Mutating a nanobody against a TIGR02647 family protein

The target, a TIGR02647 family protein from a Parachlamydiaceae bacterium (possibly a single domain): MGNKSHTKDEKLMVCLYETALEANDVHAQFSRYDIGGKIGLHPKGIDTICVLLLQANFIKKGDQDKILLTKNGEELVHRLLRE

The starting nanobody (VHH): DVQLVESGGGSVQAGGSLRLSCAASGRISFLIVMAWFRQAPGKEREFVVAINLVDGEISYADSVKGRFTISVDNAKDTVYLQMNSLKPEDTAVYYCAALRIPPRRNRLQLYWGLGTQVTVSS

Modelled complex:
């Protein structure tokens, strides 16, 4: 049965979502290193996760090093949080 | 529950070519991204190329653009990396990665291969 805690890439997406909710805009953009740093990731781990999530269309590039959720990413986070 | 096996690594002189393969097996339904990373001795793993298996979009690292080409077989279970105009700085262990989202769990699953050595001598 799927009973694991969230993986690091899932934690990054959840953290991005929760941070964006605090700003009253679920698609607000934030530094990927600020988000990843909150969950204890090193910069190269953040780079790896973000490249894959970008390629999968769960996040988009914002200005500079920033990222934001796509609609697909928001939908995924809602499913992750229901569990 | 997904296994990734890289092959095609070896030694070549600068200017030469190699073709890497990454075969995915096991629960390969719902793979959405396949990618190549590489790690040179004493350095951190770095991105090389990724392909979205759903829409076909490809992203290359700047250092390999124009020299490397990713392709996928018709069954979408094997990706290839054609490496042309190889340079000594391309020397690394090349790793295949895959991202999967099974529909029942809708959880992100990231898989890595064990890697294949590429050595480019001057």
């Amino acid at each position: 049965m799927g009973n694991k805690s969230h993986t690091k890439d899932e934690k990054l997406m959840v953290c991005l979502y929760e941070t964006a909710l605090e700003a009253n805009d679920v698609h607000a953009q934030f530094s990927r290193y600020d988000i990843g740093g909150k969950i204890g990731l090193h910069p190269k781990g953040i780079d790896t996760i973000c490249v894959l999530l970008l390629q999968a269309n769960f996040i988009k590039k914002g200005d500079q090093d920033k990222i934001l959720l796509t609609k697909n990413g928001e939908e995924l986070v809602h499913r992750l949080l229901r569990e | 529950d997904v296994q990734l096996v890289e092959s095609g690594g070896g030694s070549v002189q600068a200017g030469g070519s190699l073709r890497l393969s990454c075969a995915a097996s096991g629960r390969i339904s719902f793979l959405i991204v396949m990618a190549w990373f590489r790690q040179a001795p004493g350095k951190e793993r770095e991105f090389v190329v990724a392909i979205n298996l759903v829409d076909g979009e490809i992203s290359y690292a700047d250092s390999v653009k124009g020299r490397f080409t990713i392709s996928v077989d018709n069954a979408k279970d094997t990706v290839y990396l054609q490496m042309n105009s190889l340079k000594p700085e391309d020397t690394a262990v090349y790793y295949c990665a895959a991202l999967r989202i099974p529909p029942r769990r809708n959880r992100l699953q990231l898989y890595w291969g064990l890697g294949t050595q590429v050595t480019v001598s001057s």

Residues are numbered sequentially along each chain, without an antibody numbering scheme. All structures and binding effects described here were predicted by computation, and none was measured in a laboratory.

The site was largely helical. Binder framework residues covered target Lys44, Thr48, Val51 and Leu52, while CDR1 and CDR2 met target Gln55 through Phe58. CDR3 reached target Ser5, Asp9, Glu10, Leu52, Phe58, Leu76 and Arg79. Each variant was compared with the reference, the best design up to that point. Mutations always refer to the binder.

1. I51K and S59A altered CDR2, where Ile51 grazed target Gln55 and Ser59 hydrogen-bonded to it. The pair seemed to leave predicted affinity lower, and the reference stood. Both new residues only brushed target Gln55. Alanine lacks the hydroxyl for that bond, a plausible cost, though lysine may also have contributed.

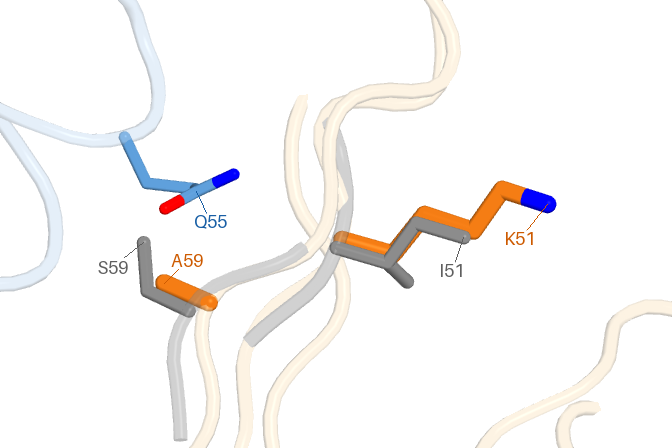
S59A and I51K beside target Gln55, with old side chains in gray, new ones in orange and target residues in blue. Only one of the repeated predictions is pictured each time, with dashes for its possible hydrogen bonds; the text counts only contacts that most of the models share.

2. V33T changed a CDR1 valine resting on target Gln55 and Ala56, and N106Q changed a CDR3 asparagine lying against target Arg79. All told, the variant was predicted to bind far more weakly and was discarded. It could not be placed reliably on the target. Threonine resembles valine in shape, but its hydroxyl may have been unwelcome in a closely packed spot.

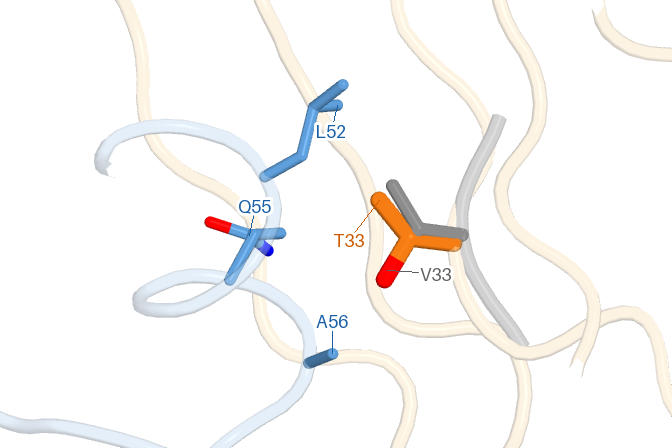
V33T with target Leu52, Gln55 and Ala56.

3. R105I and L110Y lay in CDR3, where Arg105 skimmed target Glu83 and Leu110 packed against target Leu52. For this variant, the modeled interface bound worse, and neither mutation was kept. Tyr110 retained target Leu52 and added packing and a hydrogen bond with target Asp9. The backbones of binder Ile105 and Pro102 bonded to target Arg79. However, binder Leu108 left target Phe58, so the new contacts may have come at the price of a less favorable loop arrangement.

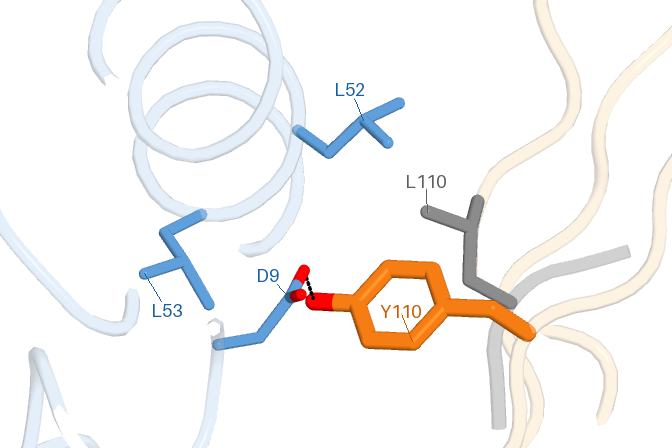
L110Y with target Asp9, Leu52 and Leu53.

4. I32L and V33L replaced CDR1 neighbors, Ile32 lying against target Phe58 and Val33 against target Gln55 and Ala56. Their effect on predicted binding was severely detrimental, leaving the reference unchanged. No dependable binding pose emerged. Leucine preserves hydrophobicity but branches farther from the backbone, suggesting that shape mattered here too.

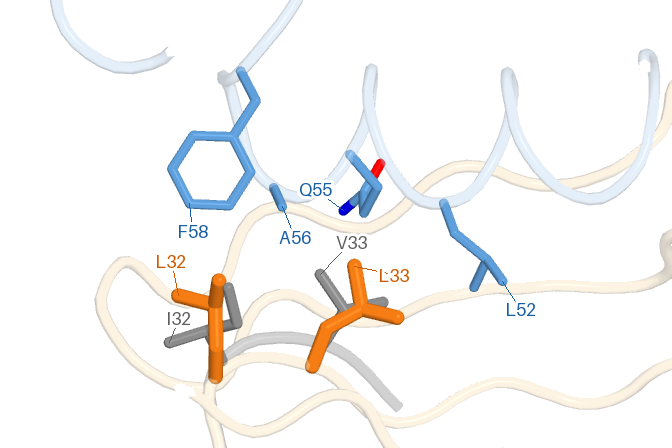
V33L and I32L with target Leu52, Gln55, Ala56 and Phe58.

5. R105H replaced the arginine near target Glu83. L108N replaced a CDR3 leucine that nestled among target Asp9, Glu10, Phe58 and Leu76 and made a backbone hydrogen bond to that glutamate. With these mutations, predicted binding got much worse, and both were dropped. The nanobody sat differently: His105 grazed target Glu10, and Asn108 had no stable partner. A small polar amide probably could not substitute for the leucine's hydrophobic packing.

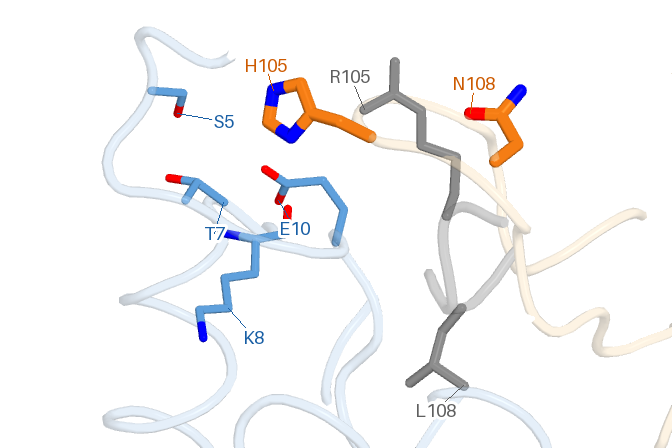
L108N and R105H with target Ser5, Thr7, Lys8 and Glu10, the reference binder superimposed on the variant's pose.

6. I32V shortened the side chain touching target Phe58, while E57Q neutralized a CDR2 residue whose backbone bonded to target Gln55. When the pair was modeled, the complex was about as stable as before, so the reference remained. Val32 packed on target Ala56 instead, and binder Gln57 kept the backbone bond, which needs no particular side chain. Binder Arg107 lost its bond to the backbone of target Ser5, and binder Leu108 left target Phe58, at little apparent net cost.

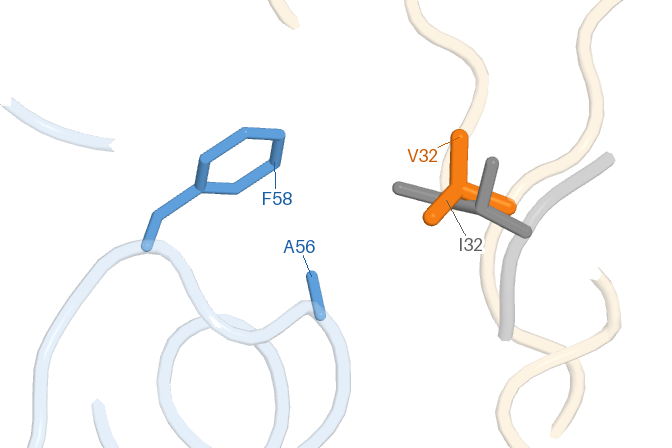
I32V with target Ala56 and Phe58.

7. I58N changed a CDR2 residue in slight contact with target Gln55, and L108Y changed the leucine among target Asp9, Glu10, Phe58 and Leu76. Predicted affinity appeared to end up far lower, and the variant was set aside. Its placement on the target was uncertain. Tyrosine may have been too bulky for the leucine's niche, although I58N was not tested separately.

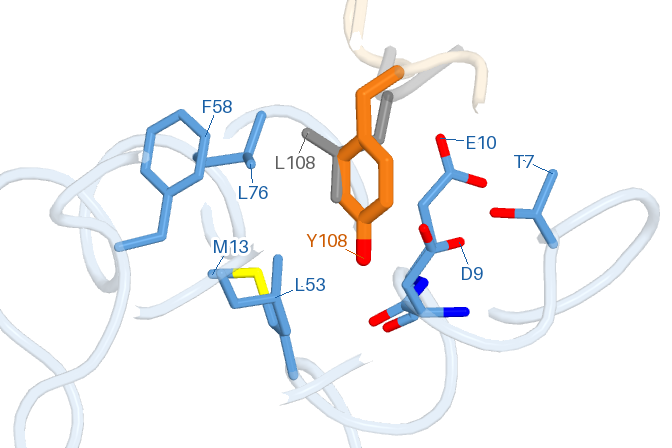
L108Y with target Thr7, Asp9, Glu10, Met13, Leu53, Phe58 and Leu76.

8. S59D replaced the serine bonded to target Gln55, and L108K put a charge in place of the leucine beside target Asp9 and Glu10. Overall, the variant was expected to bind much more weakly and was not retained. No credible pose was found. Despite the nearby acids, lysine may have been poorly suited to the hydrophobic surface of target Phe58 and Leu76.

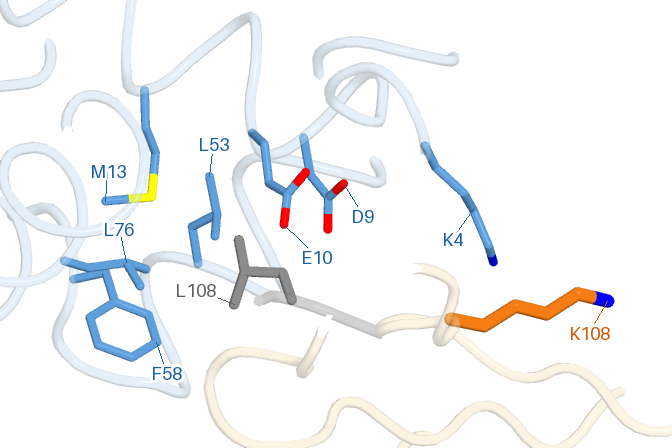
L108K with target Lys4, Asp9, Glu10, Met13, Leu53, Phe58 and Leu76, the variant superimposed on the reference pose.

9. P103L and Q109R changed CDR3 residues that had no persistent contact with the target. This variant's interface was predicted to bind better, and it became the reference. Leu103 still had no steady partner, while Arg109 lightly touched target Thr7 and Asp9. Binder Ile32, Leu99 and Pro102 gained packing on target Ala56, Leu52 and Leu76, respectively, while binder Asn106 left target Arg79 and binder Leu108 left target Phe58. Removing the proline may have let the loop resettle, or arginine may have complemented the acidic surface.

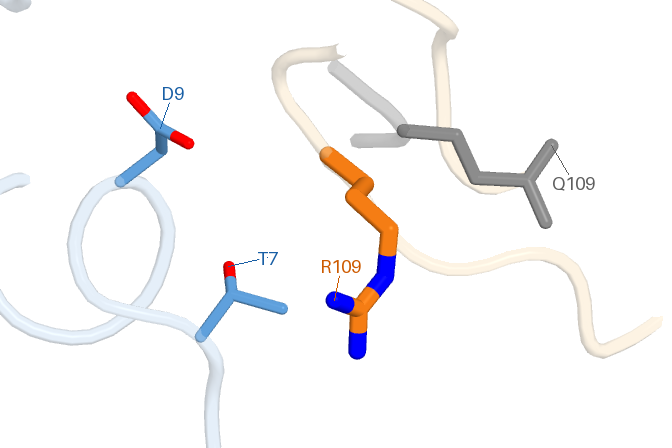
Q109R with target Thr7 and Asp9.

10. N52Y replaced a CDR2 asparagine bonded to the backbone of target Gln55. L108R replaced the leucine, which now packed on target Asp9 and Glu10 and made backbone bonds to target Thr7 and Glu10. The computed effect on binding was strongly detrimental, and the reference held. The complex had no trustworthy pose. Either large side chain could have crowded a position suited to something smaller.

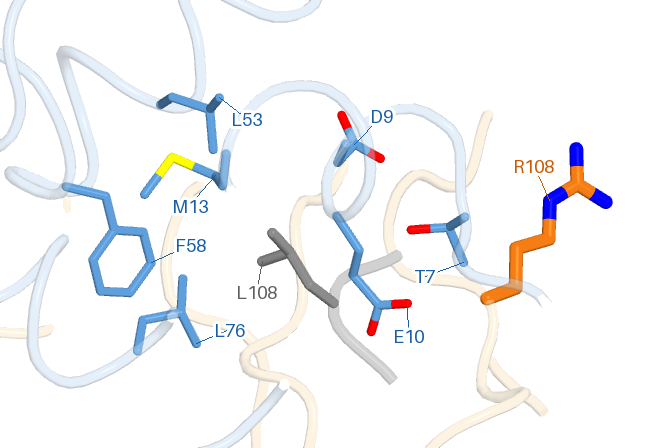
L108R with target Thr7, Asp9, Glu10, Met13, Leu53, Phe58 and Leu76, the variant superimposed on the reference pose.

11. I101L and L110T altered CDR3 residues that rested on target Phe58 and Leu52, respectively. Here predicted binding got better, and both mutations entered the reference. Leu101 stayed on target Phe58. Thr110 kept target Leu52 and hydrogen-bonded to target Asp9 through both side chain and backbone. Its methyl and hydroxyl plausibly suited this boundary between hydrophobic and acidic surfaces, though I101L may share the credit.

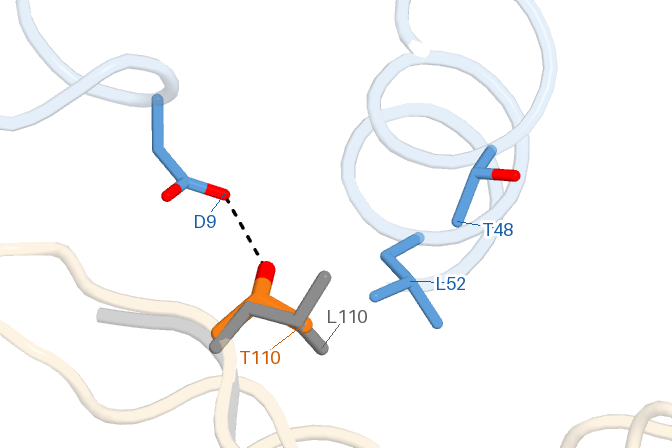
L110T with target Asp9, Thr48 and Leu52.

12. L99Y and R109K changed CDR3 residues that now packed on target Leu52 and Thr7, respectively. When they were modeled, the complex was destabilized, so neither was kept. Tyr99 bonded to target Asp9 and packed against it and target Leu52 and Leu53, while Lys109 stayed on target Thr7. Yet binder Ile32, Leu101 and Pro102 lost their packing on target Ala56, Phe58 and Leu80, respectively. The larger ring may have pushed neighboring residues away.

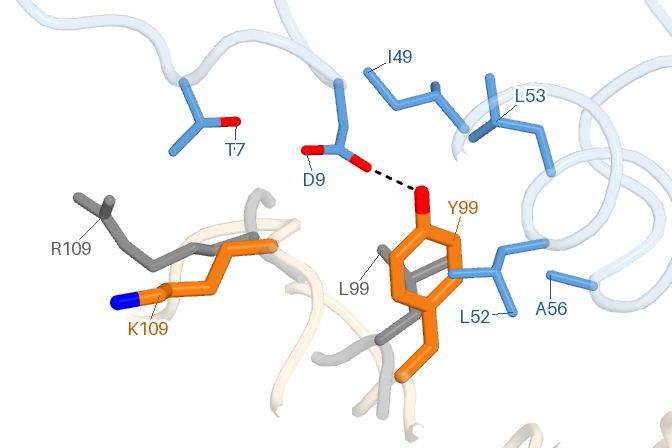
L99Y and R109K with target Thr7, Asp9, Ile49, Leu52, Leu53 and Ala56.

13. I51V trimmed the residue grazing target Gln55, and L108V trimmed the leucine against target Asp9, Glu10 and Leu76. The pair apparently left predicted affinity lower and was not adopted. Both valines preserved their predecessors' contacts, including the backbone bonds at position 108. However, binder Pro102 left target Leu80, binder Arg107 left target Thr7, and binder Thr110 lost its backbone bond to target Asp9. Valine at 108 may have been hydrophobic enough to hold the pose but too short to seat the loop equally well.

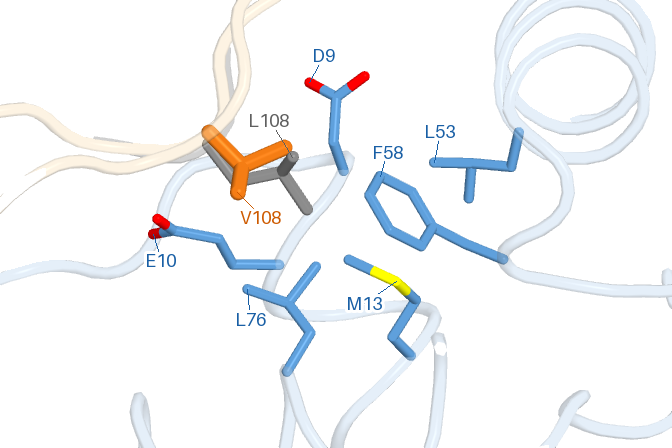
L108V with target Asp9, Glu10, Met13, Leu53, Phe58 and Leu76.

14. N52S shortened the asparagine bonded to the backbone of target Gln55, and R109H replaced the arginine on target Thr7. On balance, the variant was predicted to bind more weakly, and the reference stayed. His109 still packed on target Thr7, but Ser52 scarcely reached target Gln55. Binder Asp55 also lost its bond to target Asn57, and binder Ile32 left target Ala56. Serine was probably too short to secure this edge of the interface.

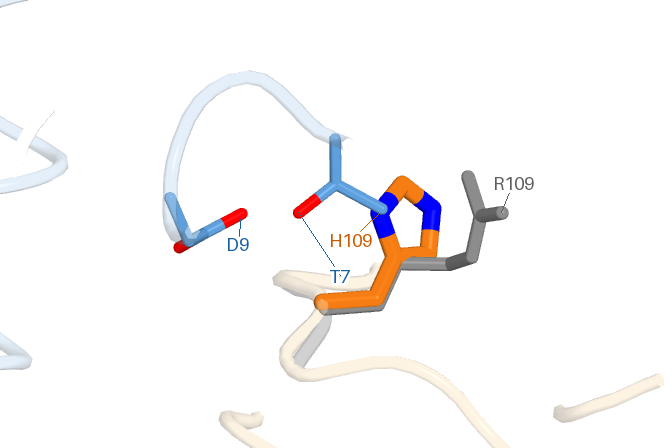
R109H with target Thr7 and Asp9.

15. N52I changed the same asparagine. R107S changed a CDR3 arginine that bonded to target Ser5, packed along target Ser5, Thr7 and Glu10, and formed a salt bridge with the glutamate. The variant's modeled interface bound far worse, and it was passed over. No reliable pose remained. Isoleucine's side chain cannot hydrogen-bond and serine cannot form a salt bridge, so polar anchors were probably lost in both loops.

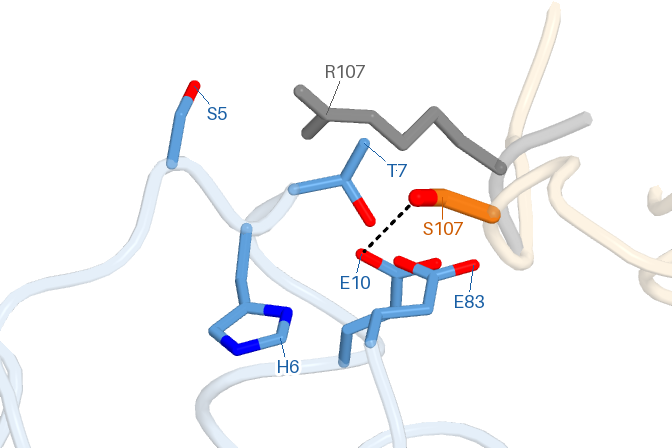
R107S with target Ser5, His6, Thr7, Glu10 and Glu83.

16. L103Q replaced a leucine that now brushed target Arg79, and T110H replaced the threonine bonded to target Asp9 and packed on target Leu52. The predicted effect on binding was favorable, and the variant became the reference. Gln103 made no steady contact. His110 preserved the threonine's interactions and added packing on target Asp9 and Ile49. The imidazole probably filled the space better while still bonding to the acid, though glutamine may also have helped at a position largely free of the target.

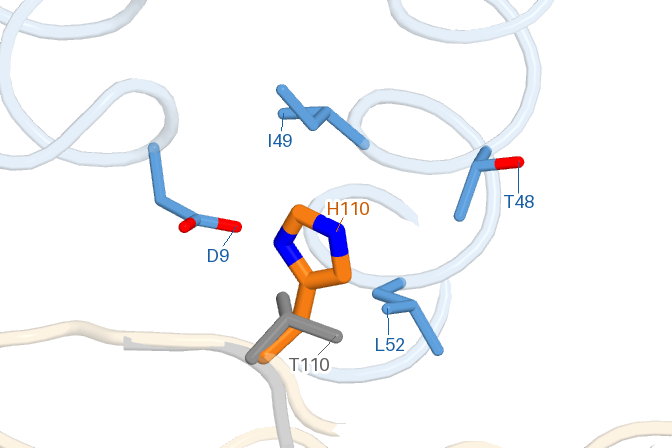
T110H with target Asp9, Thr48, Ile49 and Leu52.

This last variant was the best overall. It carried I101L, P103Q, Q109R and L110H relative to the start, all in CDR3, and was predicted to bind far better, with a confidently modeled interface.

Its sequence: DVQLVESGGGSVQAGGSLRLSCAASGRISFLIVMAWFRQAPGKEREFVVAINLVDGEISYADSVKGRFTISVDNAKDTVYLQMNSLKPEDTAVYYCAALRLPQRRNRLRHYWGLGTQVTVSS

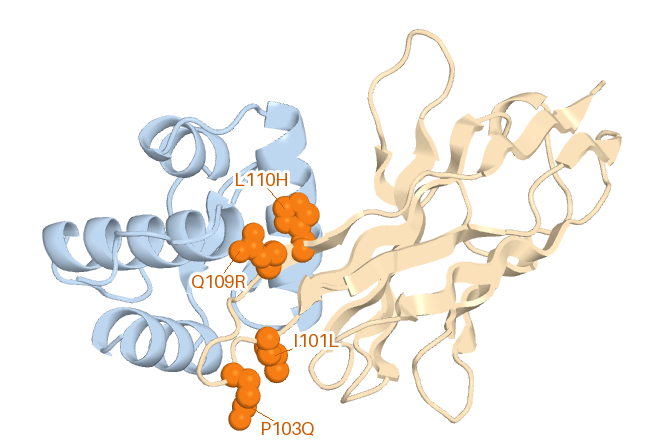
The final complex, with the target in pale blue, the binder in pale orange and side chains differing from the start as orange spheres.

Because mutations came in pairs, individual preferences remain inferences. The predictions favored a CDR3 with Arg107 paired to target Glu10, Leu108 packed against target Asp9, Glu10 and Leu76, and Arg109 on target Thr7. At binder position 110 they favored histidine, or earlier threonine, bonding to target Asp9 through side chain and backbone while covering target Leu52. Binder Leu99 and Leu101 supplied aliphatic packing on target Leu52 and Phe58.

Around target Gln55 and Ala56, the predictions favored compact, hydrophobic Val33 and the hydrogen-bonding side chains of binder Asn52 and Ser59. Binder Phe37, Phe47 and Trp112 covered target Thr48 and Val51, but were never varied.

The predictions argued against polar, charged, aromatic or shorter replacements for binder Leu108, and against disturbing binder Val33, Asn52 or Arg107. They also disfavored the variants with tyrosine at 99 or 110, in which new local contacts came with lost packing elsewhere.